# A nanobody against a TfoX N-terminal domain

The surface this nanobody covers is made of β-strands, a loop rich in methionine and arginine, the edge of a helix and a basic stretch near the C-terminus. It belongs to a TfoX N-terminal domain-containing protein from Hoeflea. Every structure and every verdict on binding here is a computed prediction, and none has been checked by experiment.

Target sequence: MPADLAPRIRSLLADTPHIAEVRMFGGLCFTLNGHMLCADSHTGQLLLRLSAADHQAALGRPGVSPMVMRGRPMAGYLYVARSELAEDAALERWIAMAVAHVSALPPKKSRKKAAAAG

Starting nanobody: DVQLVESGGGLVQPGGSLRLSCAYSGSTDGILLLDWYRQAPGKERELVAGIQAAPDGTADSTNYADSVKGRFTISRDSAKNTVYLQMNSLKPEDTAVYYCNAFAEDFGIFEDYWGQGTQVTVSS

Predicted complex (target, then binder):
């Protein structure tokens, strides 16, 4: 199996409160206050949730593409190719952008998780 | 979870108009897409029109199936948590059950949520 980004991301988030890990089909998702922060799907790309400004500014950079669902680019959701994340400093900058955006969102309640457990 | 309730369907003559409404509720802060689909008897469900809120707070982006462009308009009233489908110049081939759909992220999981559907019948 290719080397996982998950241990590197976990280390970068070690001092960030309210981080949770959720298993996605084919990978691992990190949430912050119940919102998707980023996901490593093992398909060679890191999915990030960014502000509109950071998302727009990142378009056109090497290895960057929007998440496309039903033929439509999803605003704020961005893929970065794993080849662009080899350096720890690069991964750290991308994760910091996502944390800055997602930490500003109102925290989600955990009521859905309690209902799903029934 | 996202709950969706459609309304506004009915019987209408060719050339007529209807306005469908979809009230959405629940975990709405994760919604990425709000779409109208339709399904005629014996056919597969197909996208009619979709709306995505712009992340910078400007205008929603919209898209339409070729068969409805110029006749149907999707819009959203975020204060009322409601998406609309204005259907003008209706044709018999528009006869179908119309479904509201939300594609949403919740706790790191992407899921589709569907309403019960509302029947639109275009007949002379």
């Amino acid at each position: 199996m290719p080397a996982d980004l998950a241990p590197r991301i976990r280390s970068l988030l070690a001092d960030t409160p309210h981080i949770a890990e959720v298993r996605m089909f084919g990978g691992l998702c990190f949430t912050l206050n119940g919102h998707m922060l980023c996901a490593d799907s093992h398909t060679g790309q890191l999915l990030l949730r960014l502000s509109a400004a950071d998302h727009q500014a990142a378009l056109g950079r090497p290895g960057v593409s929007p998440m496309v669902m039903r033929g439509r680019p999803m605003a704020g959701y961005l893929y970065v190719a794993r080849s662009e994340l080899a350096e720890d400093a690069a991964l750290e900058r991308w994760i910091a952008m996502a944390v800055a955006h997602v930490s500003a969102l109102p925290p989600k309640k955990s009521r859905k998780k309690a209902a799903a457990a029934g | 979870d996202v709950q969706l309730v459609e309304s506004g369907g009915g019987l209408v003559q060719p050339g007529g108009s209807l306005r469908l409404s979809c009230a959405y509720s629940g975990s709405t802060d994760g919604i990425l897409l709000l779409d109208w689909y339709r399904q005629a008897p014996g056919k597969e469900r197909e996208l009619v029109a979709g709306i995505q809120a712009a992340p910078d707070g400007t205008a929603d982006s919209t898209n339409y199936a070729d068969s409805v462009k110029g006749r149907f308009t999707i819009s959203r009233d975020s204060a009322k948590n409601t998406v609309y489908l204005q259907m003008n110049s209706l044709k018999p081939e528009d006869t179908a059950v119309y479904y509201c759909n939300a594609f949403a992220e919740d706790f790191g999981i992407f899921e589709d949520y569907w309403g019960q559907g509302t029947q639109v019948t275009v007949s002379s």

Numbering runs sequentially along each chain and follows no antibody scheme. Each mutant is made from the best design so far, the incumbent, and is compared with it.

## The target's arginine loop

We begin with D35W in the binder's CDR1 and D106G in CDR3, and predicted affinity falls sharply. In the starting design, binder D35 forms salt bridges with target R70 and R72, while binder D106 pairs with target K108. Both replacements take away a negative charge that faces a positive one. The mutant cannot be placed reliably on the target, so we cannot tell which loss matters more.

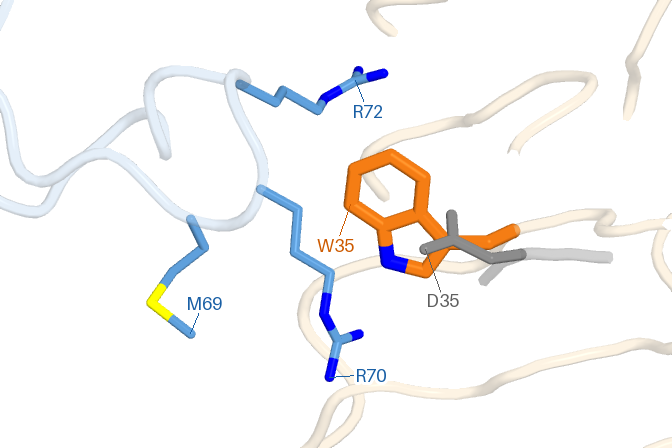
D35W is shown with the old side chain in gray, the new one in orange, and target M69, R70 and R72 in blue. Only one of the repeated predictions is pictured each time, with dashes for its possible hydrogen bonds; the discussion ignores those that don't recur across predictions.

The next mutant, L33W with D35Q, both in CDR1, also ranks far lower. Binder L33 originally lies against target R72 and M74, where tryptophan would need much more room. Glutamine at 35 stays polar but offers the arginines no charge. Again the binding arrangement is too uncertain to read, so crowding and lost charge remain inferences.

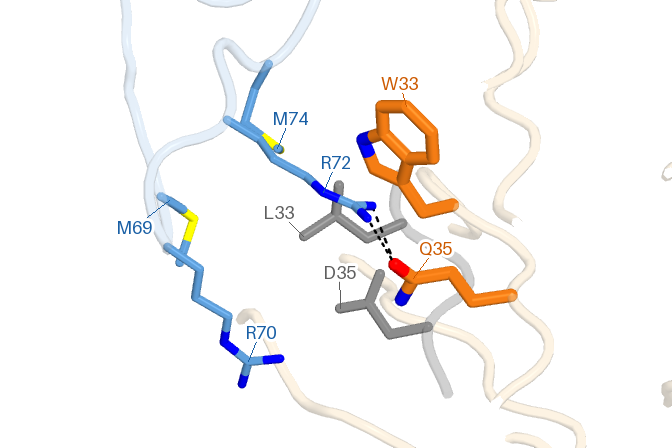
L33W and D35Q appear with target M69, R70, R72 and M74.

## The target's strands and their surroundings

With I51L in CDR2 and E105M in CDR3, predicted affinity drops steeply. Either side chain at binder position 51 only grazes target R72. Binder E105, however, forms a salt bridge with target R49, hydrogen-bonds to the backbone of target M36, and uses its own backbone to bond to target K108. Methionine rests against target M36 and Y77 but makes none of those polar links, and binder F110 loses its contact with the same two residues. Position 105 is the likelier cause.

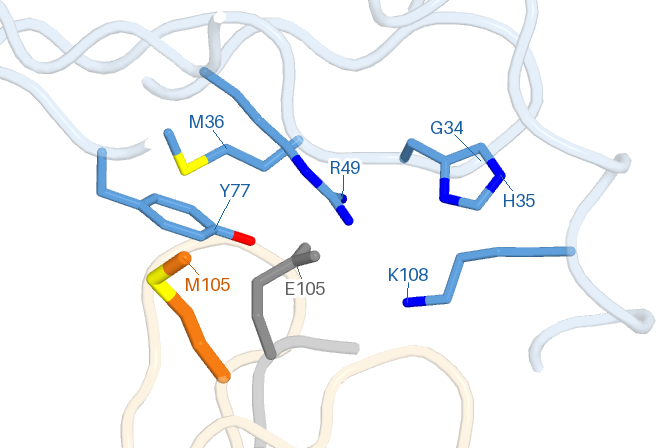
E105M is drawn among target G34, H35, M36, R49, Y77 and K108.

D29Y in CDR1 and D56F in CDR2 leave the ranking about where it is. Both aspartates sit at the fringe of the interface. The new tyrosine leans on target L105 and P106 and makes a backbone hydrogen bond to target R49, while the phenylalanine hardly reaches target A75. Elsewhere, binder D35 loses target R70, and binder Q52 loses target M74 and A75. Gains and losses may cancel, and we keep the starting design.

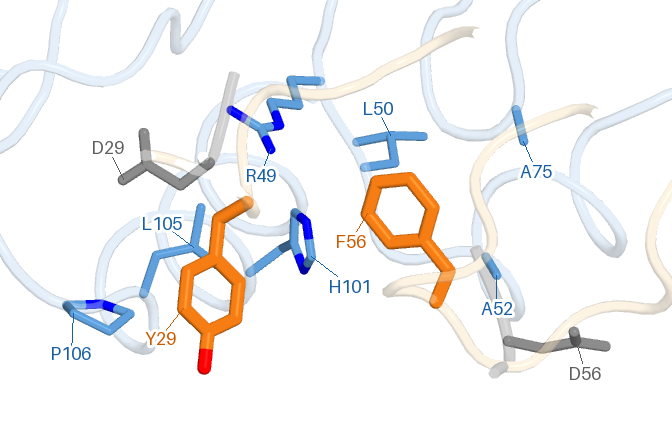
D56F and D29Y are shown with target R49, A52, A75, L105 and P106.

Now take E105W and G108W, both in CDR3: this mutant ranks far below the incumbent. Binder W105 meets target M24 and gives up the salt bridge to target R49. Binder W108 settles against target V22, M24 and C29, on a surface the glycine only skims. The whole nanobody shifts, and its D35 and Q52 lose some of their links to the arginine loop. The added hydrophobic contact apparently cannot repay the polar losses.

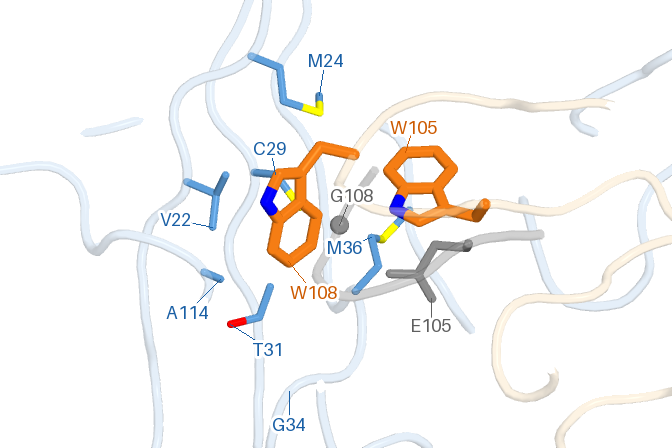
E105W and G108W appear with target V22, M24, C29, T31 and M36.

With A53I in CDR2 and F103L in CDR3, predicted affinity rises. Binder position 53 has no lasting contact with the target before or after. At 103, phenylalanine lies against target M69 and R70, and the smaller leucine keeps only M69. Nearby, binder E105 trades its bond to the target M36 backbone for packing and a hydrogen bond with target Y77, and binder D29 bonds to the backbone of target K109. Leucine may let CDR3 settle differently, but we cannot divide the credit. Both replacements enter the new incumbent.

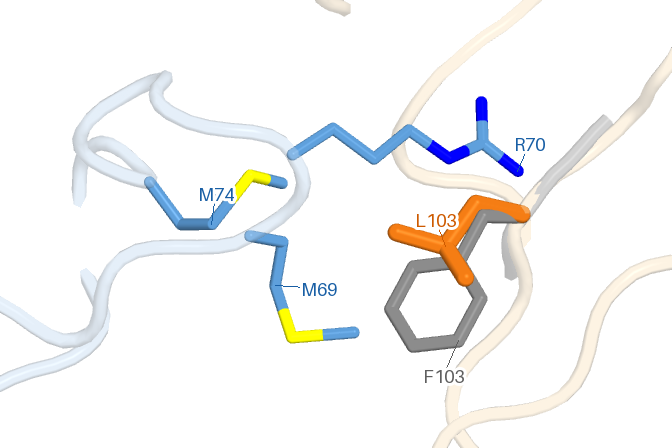
F103L is shown beside target M69, R70 and M74.

The CDR3 pair E105D and F107Y ranks lower. Aspartate keeps the salt bridge to target R49 and makes backbone-mediated bonds with target M36 and K108, but it loses target Y77. Binder residue 107 leaves target V22, C29 and T31 for G34, K108, S110 and K112, and binder F110 loses target M69. The drop is milder than in the mutants with an uncharged residue at 105, which suggests that the charge matters and that glutamate's extra reach may help too.

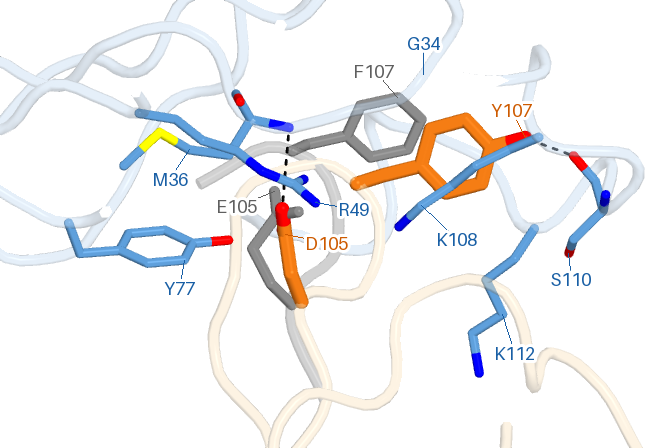
F107Y and E105D, with the old binder laid onto the new pose, are drawn with target M36, R49, Y77, K108 and S110.

## CDR2 and CDR3 at the edges of the site

P55Y in CDR2 and F107G in CDR3 make little difference to predicted affinity. Binder P55 nestles against target A52, A75 and G76, whereas tyrosine only brushes target R49, L105 and P106. Glycine at 107 gives up the ring's packing with target V22, C29 and T31. Other contacts are both gained and lost, and they do not clearly explain why so much change is tolerated. The incumbent stays.

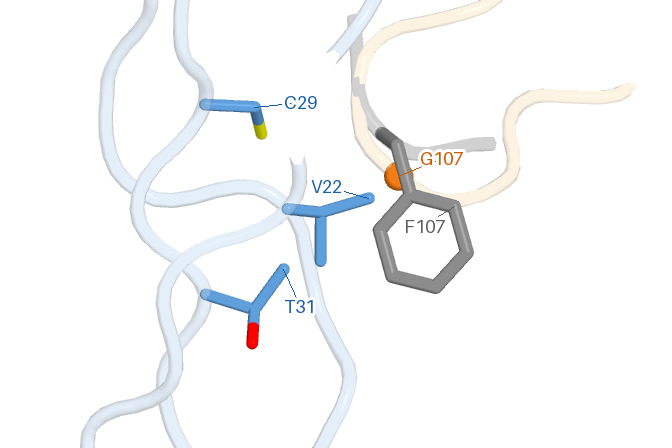
F107G is shown with target V22, C29 and T31.

Combining Q52F and P55Q in CDR2 lowers the ranking. Binder Q52 hydrogen-bonds to the backbone of target P73 and A75 and lies along target M74. Phenylalanine's side chain cannot make those bonds and finds no stable partner. Glutamine at 55 exchanges the proline's packing for a hydrogen bond to target R49. Since the previous mutant gives up that proline without clear harm, the lost amide at 52 is the likelier explanation.

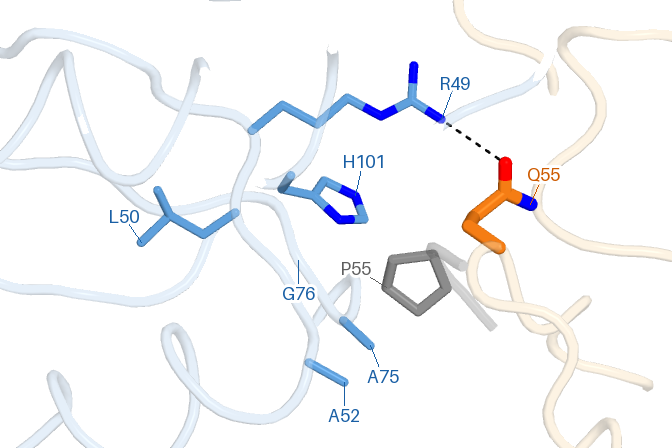
P55Q appears with target R49, A52, A75 and G76.

For L32F in CDR1 with D106W in CDR3, predicted affinity falls. Phenylalanine at 32 touches target M74 and Y77, just as leucine does. Tryptophan at 106 lies against target K108 but cannot pair with its charge, and binder P55 loses target A75. Either a poorer fit at 32 or the swap of charge for bulk at 106 could be responsible.

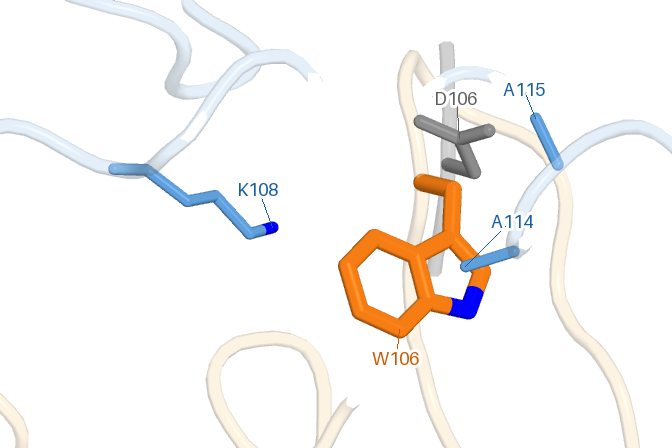
D106W is drawn with target K108, A114 and A115.

A54G and P55I, neighbors in CDR2, give a mutant that ranks higher. Binder position 54 has no persistent target contact in either form, and isoleucine at 55 covers target A52 and A75, though no longer G76. The nanobody shifts, and its D56 now rests on target A52 and hydrogen-bonds to that residue's backbone. Binder E105 gives up target Y77 and regains its backbone bond to target K108. Adding glycine and removing proline plausibly frees the loop to fit the helix edge. We carry both replacements forward.

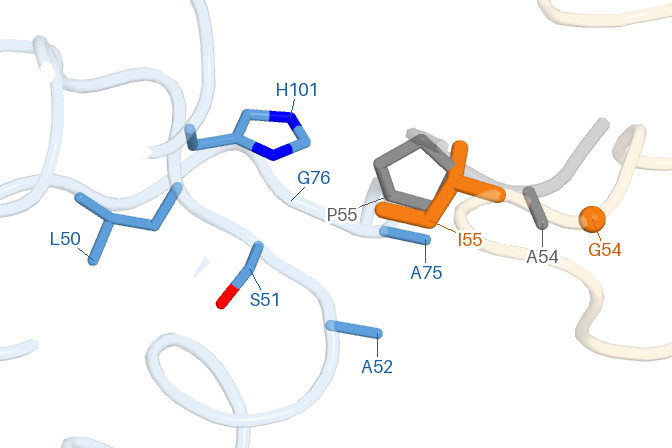
P55I and A54G are shown with target S51, A52, A75 and G76.

Against this incumbent, L32I in CDR1 with G108T in CDR3 ranks lower. Isoleucine, which branches closer to the backbone than leucine, keeps target Y77 but loses target M74. Threonine gains contact with target M24 and C29, yet its neighbors give way: binder E105 comes off target M36, binder D106 off target K108, and binder F107 off target G34. A side chain at 108 may displace the loop, although the loss at 32 could matter as much.

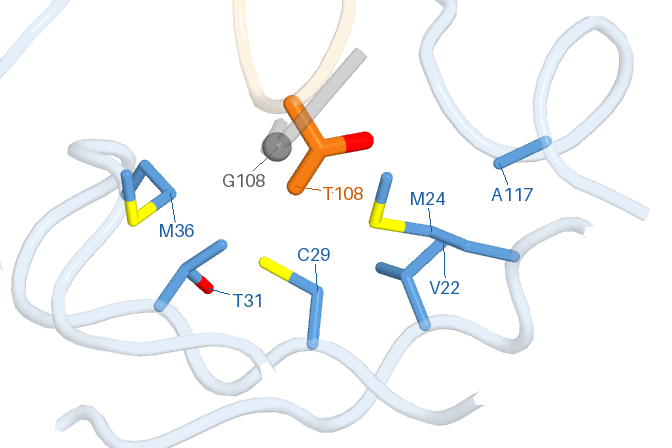
G108T appears among target V22, M24, C29, T31 and M36.

Next come I55A in CDR2 and F107Y in CDR3, and predicted affinity declines. Alanine loses the isoleucine's hold on target A52 and A75, probably because it is too short, and binder D56 no longer rests on A52. Tyrosine at 107 moves from target G34 to V22, T31 and K113, bonding to the K113 backbone, while binder F110 loses target M36. Both mutants containing F107Y rank lower, but each has another replacement that could account for it.

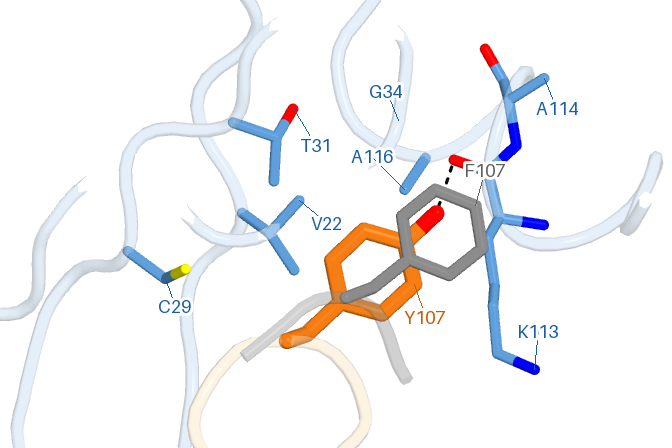
F107Y is drawn with target V22, T31, G34 and K113.

## The loop around target R70 and M74

D35Q in CDR1 paired with F107Q in CDR3 ranks far lower. Here we can see what glutamine at 35 does: it makes only glancing contact with target R70 and R72, and the salt bridges are gone. Glutamine at 107 leaves target G34 for V22 and T31. The nanobody shifts, with its L33 losing target M74 and its D56 losing packing with target A52. Every mutant lacking D35 falls a long way, which points to that charge as an anchor, though it is never replaced alone.

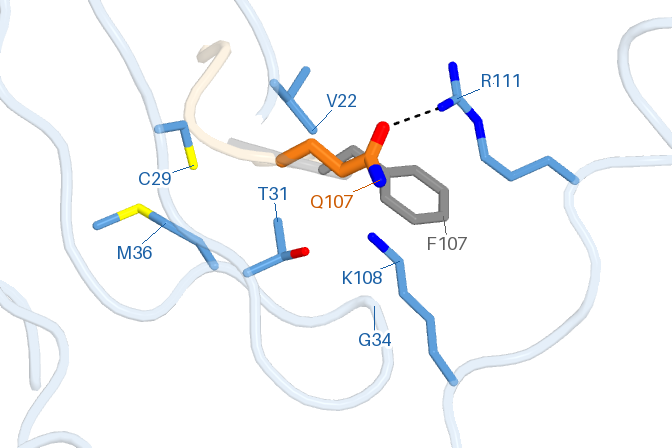
F107Q is shown with target V22, C29, T31 and G34.

When CDR1 takes L32F and L33Y together, predicted affinity plunges. Binder F32 retains target M74 and Y77. In the incumbent, binder L33 fits against target R70, R72 and M74; tyrosine keeps only R72 and bonds to the backbone of target P73. Meanwhile, binder Q52 loses its hold on target P73, M74 and A75. The larger rings seem to crowd the glutamine out, which would also fit the earlier fall with tryptophan at 33.

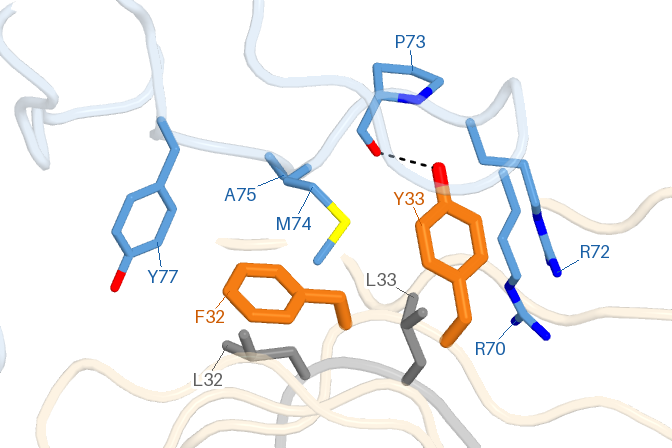
L33Y and L32F appear with target R70, R72, P73, M74, A75 and Y77.

L103R and D112Y, both in CDR3, put the mutant below the incumbent. Arginine at 103 still lies against target M69, but it brings positive charge close to an already basic loop. Tyrosine at 112 turns a salt bridge with target R70 into simple packing, and binder N101 loses its hydrogen bond to the same arginine. Poorer charge matching around R70 is a reasonable inference.

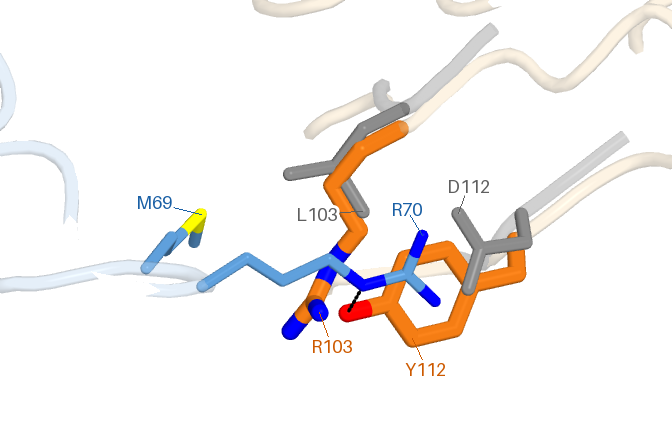
L103R and D112Y are drawn beside target M69 and R70.

With Q52N in CDR2 and D106K in CDR3, predicted affinity holds about steady. Asparagine, a shorter amide, keeps the bond to the target P73 backbone and adds one to target R72, though it loses M74 and A75. Lysine at 106 has no regular partner, but binder D29 takes over the salt bridge to target K108. That handover may be why a charge reversal is tolerated. Neither replacement is kept.

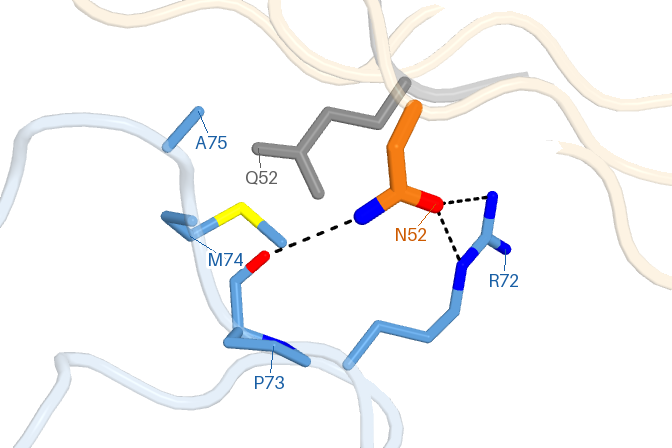
Q52N is shown with target R72, P73, M74 and A75.

## The whole interface

The best design carries A53I, A54G, P55I and F103L. It ranks far higher than the starting nanobody, and its interface is predicted with confidence.

Final sequence: DVQLVESGGGLVQPGGSLRLSCAYSGSTDGILLLDWYRQAPGKERELVAGIQIGIDGTADSTNYADSVKGRFTISRDSAKNTVYLQMNSLKPEDTAVYYCNALAEDFGIFEDYWGQGTQVTVSS

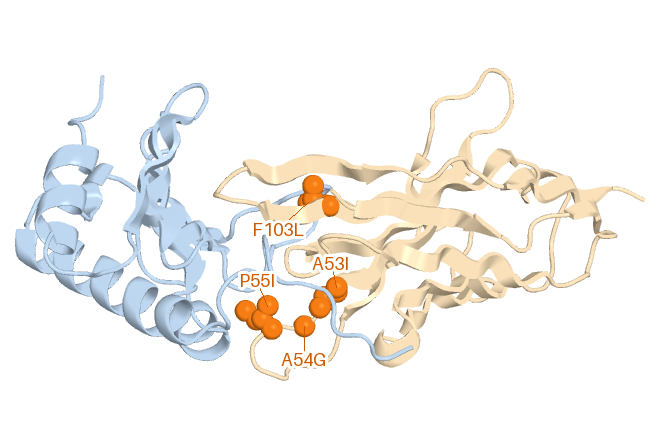
The whole final complex is shown with the target in pale blue, the binder in pale orange, and the side chains that differ from the start as orange spheres.

So what does this target want from a binder? Because the replacements come in pairs, each preference is an inference. Above all, the predictions favor acidic side chains opposite the target's arginines: binder D35 facing R70 and R72, and binder E105 facing R49. Binder D112 and N101 give further support at target R70. The charge at binder 106 looks more negotiable when another acid can reach target K108.

Around those charges, the predictions favor medium-sized aliphatic side chains: leucines at binder 32, 33 and 103 against target M74, Y77 and M69, and isoleucine at binder 55, following a glycine, against target A52 and A75. They also favor an amide at binder 52 to hydrogen-bond to the target loop's backbone. Binder F110, never replaced, sits among target M36, M67, M69 and Y77.

The changes to avoid, on these predictions, are removing the charge at binder 35 or 105, putting aromatic rings at 32, 33 or 52, adding a side chain at 108, and making the binder less negative near target R70. Predicted affinity rises when the salt bridges to the arginines stay in place and the loops beside them are modestly reshaped.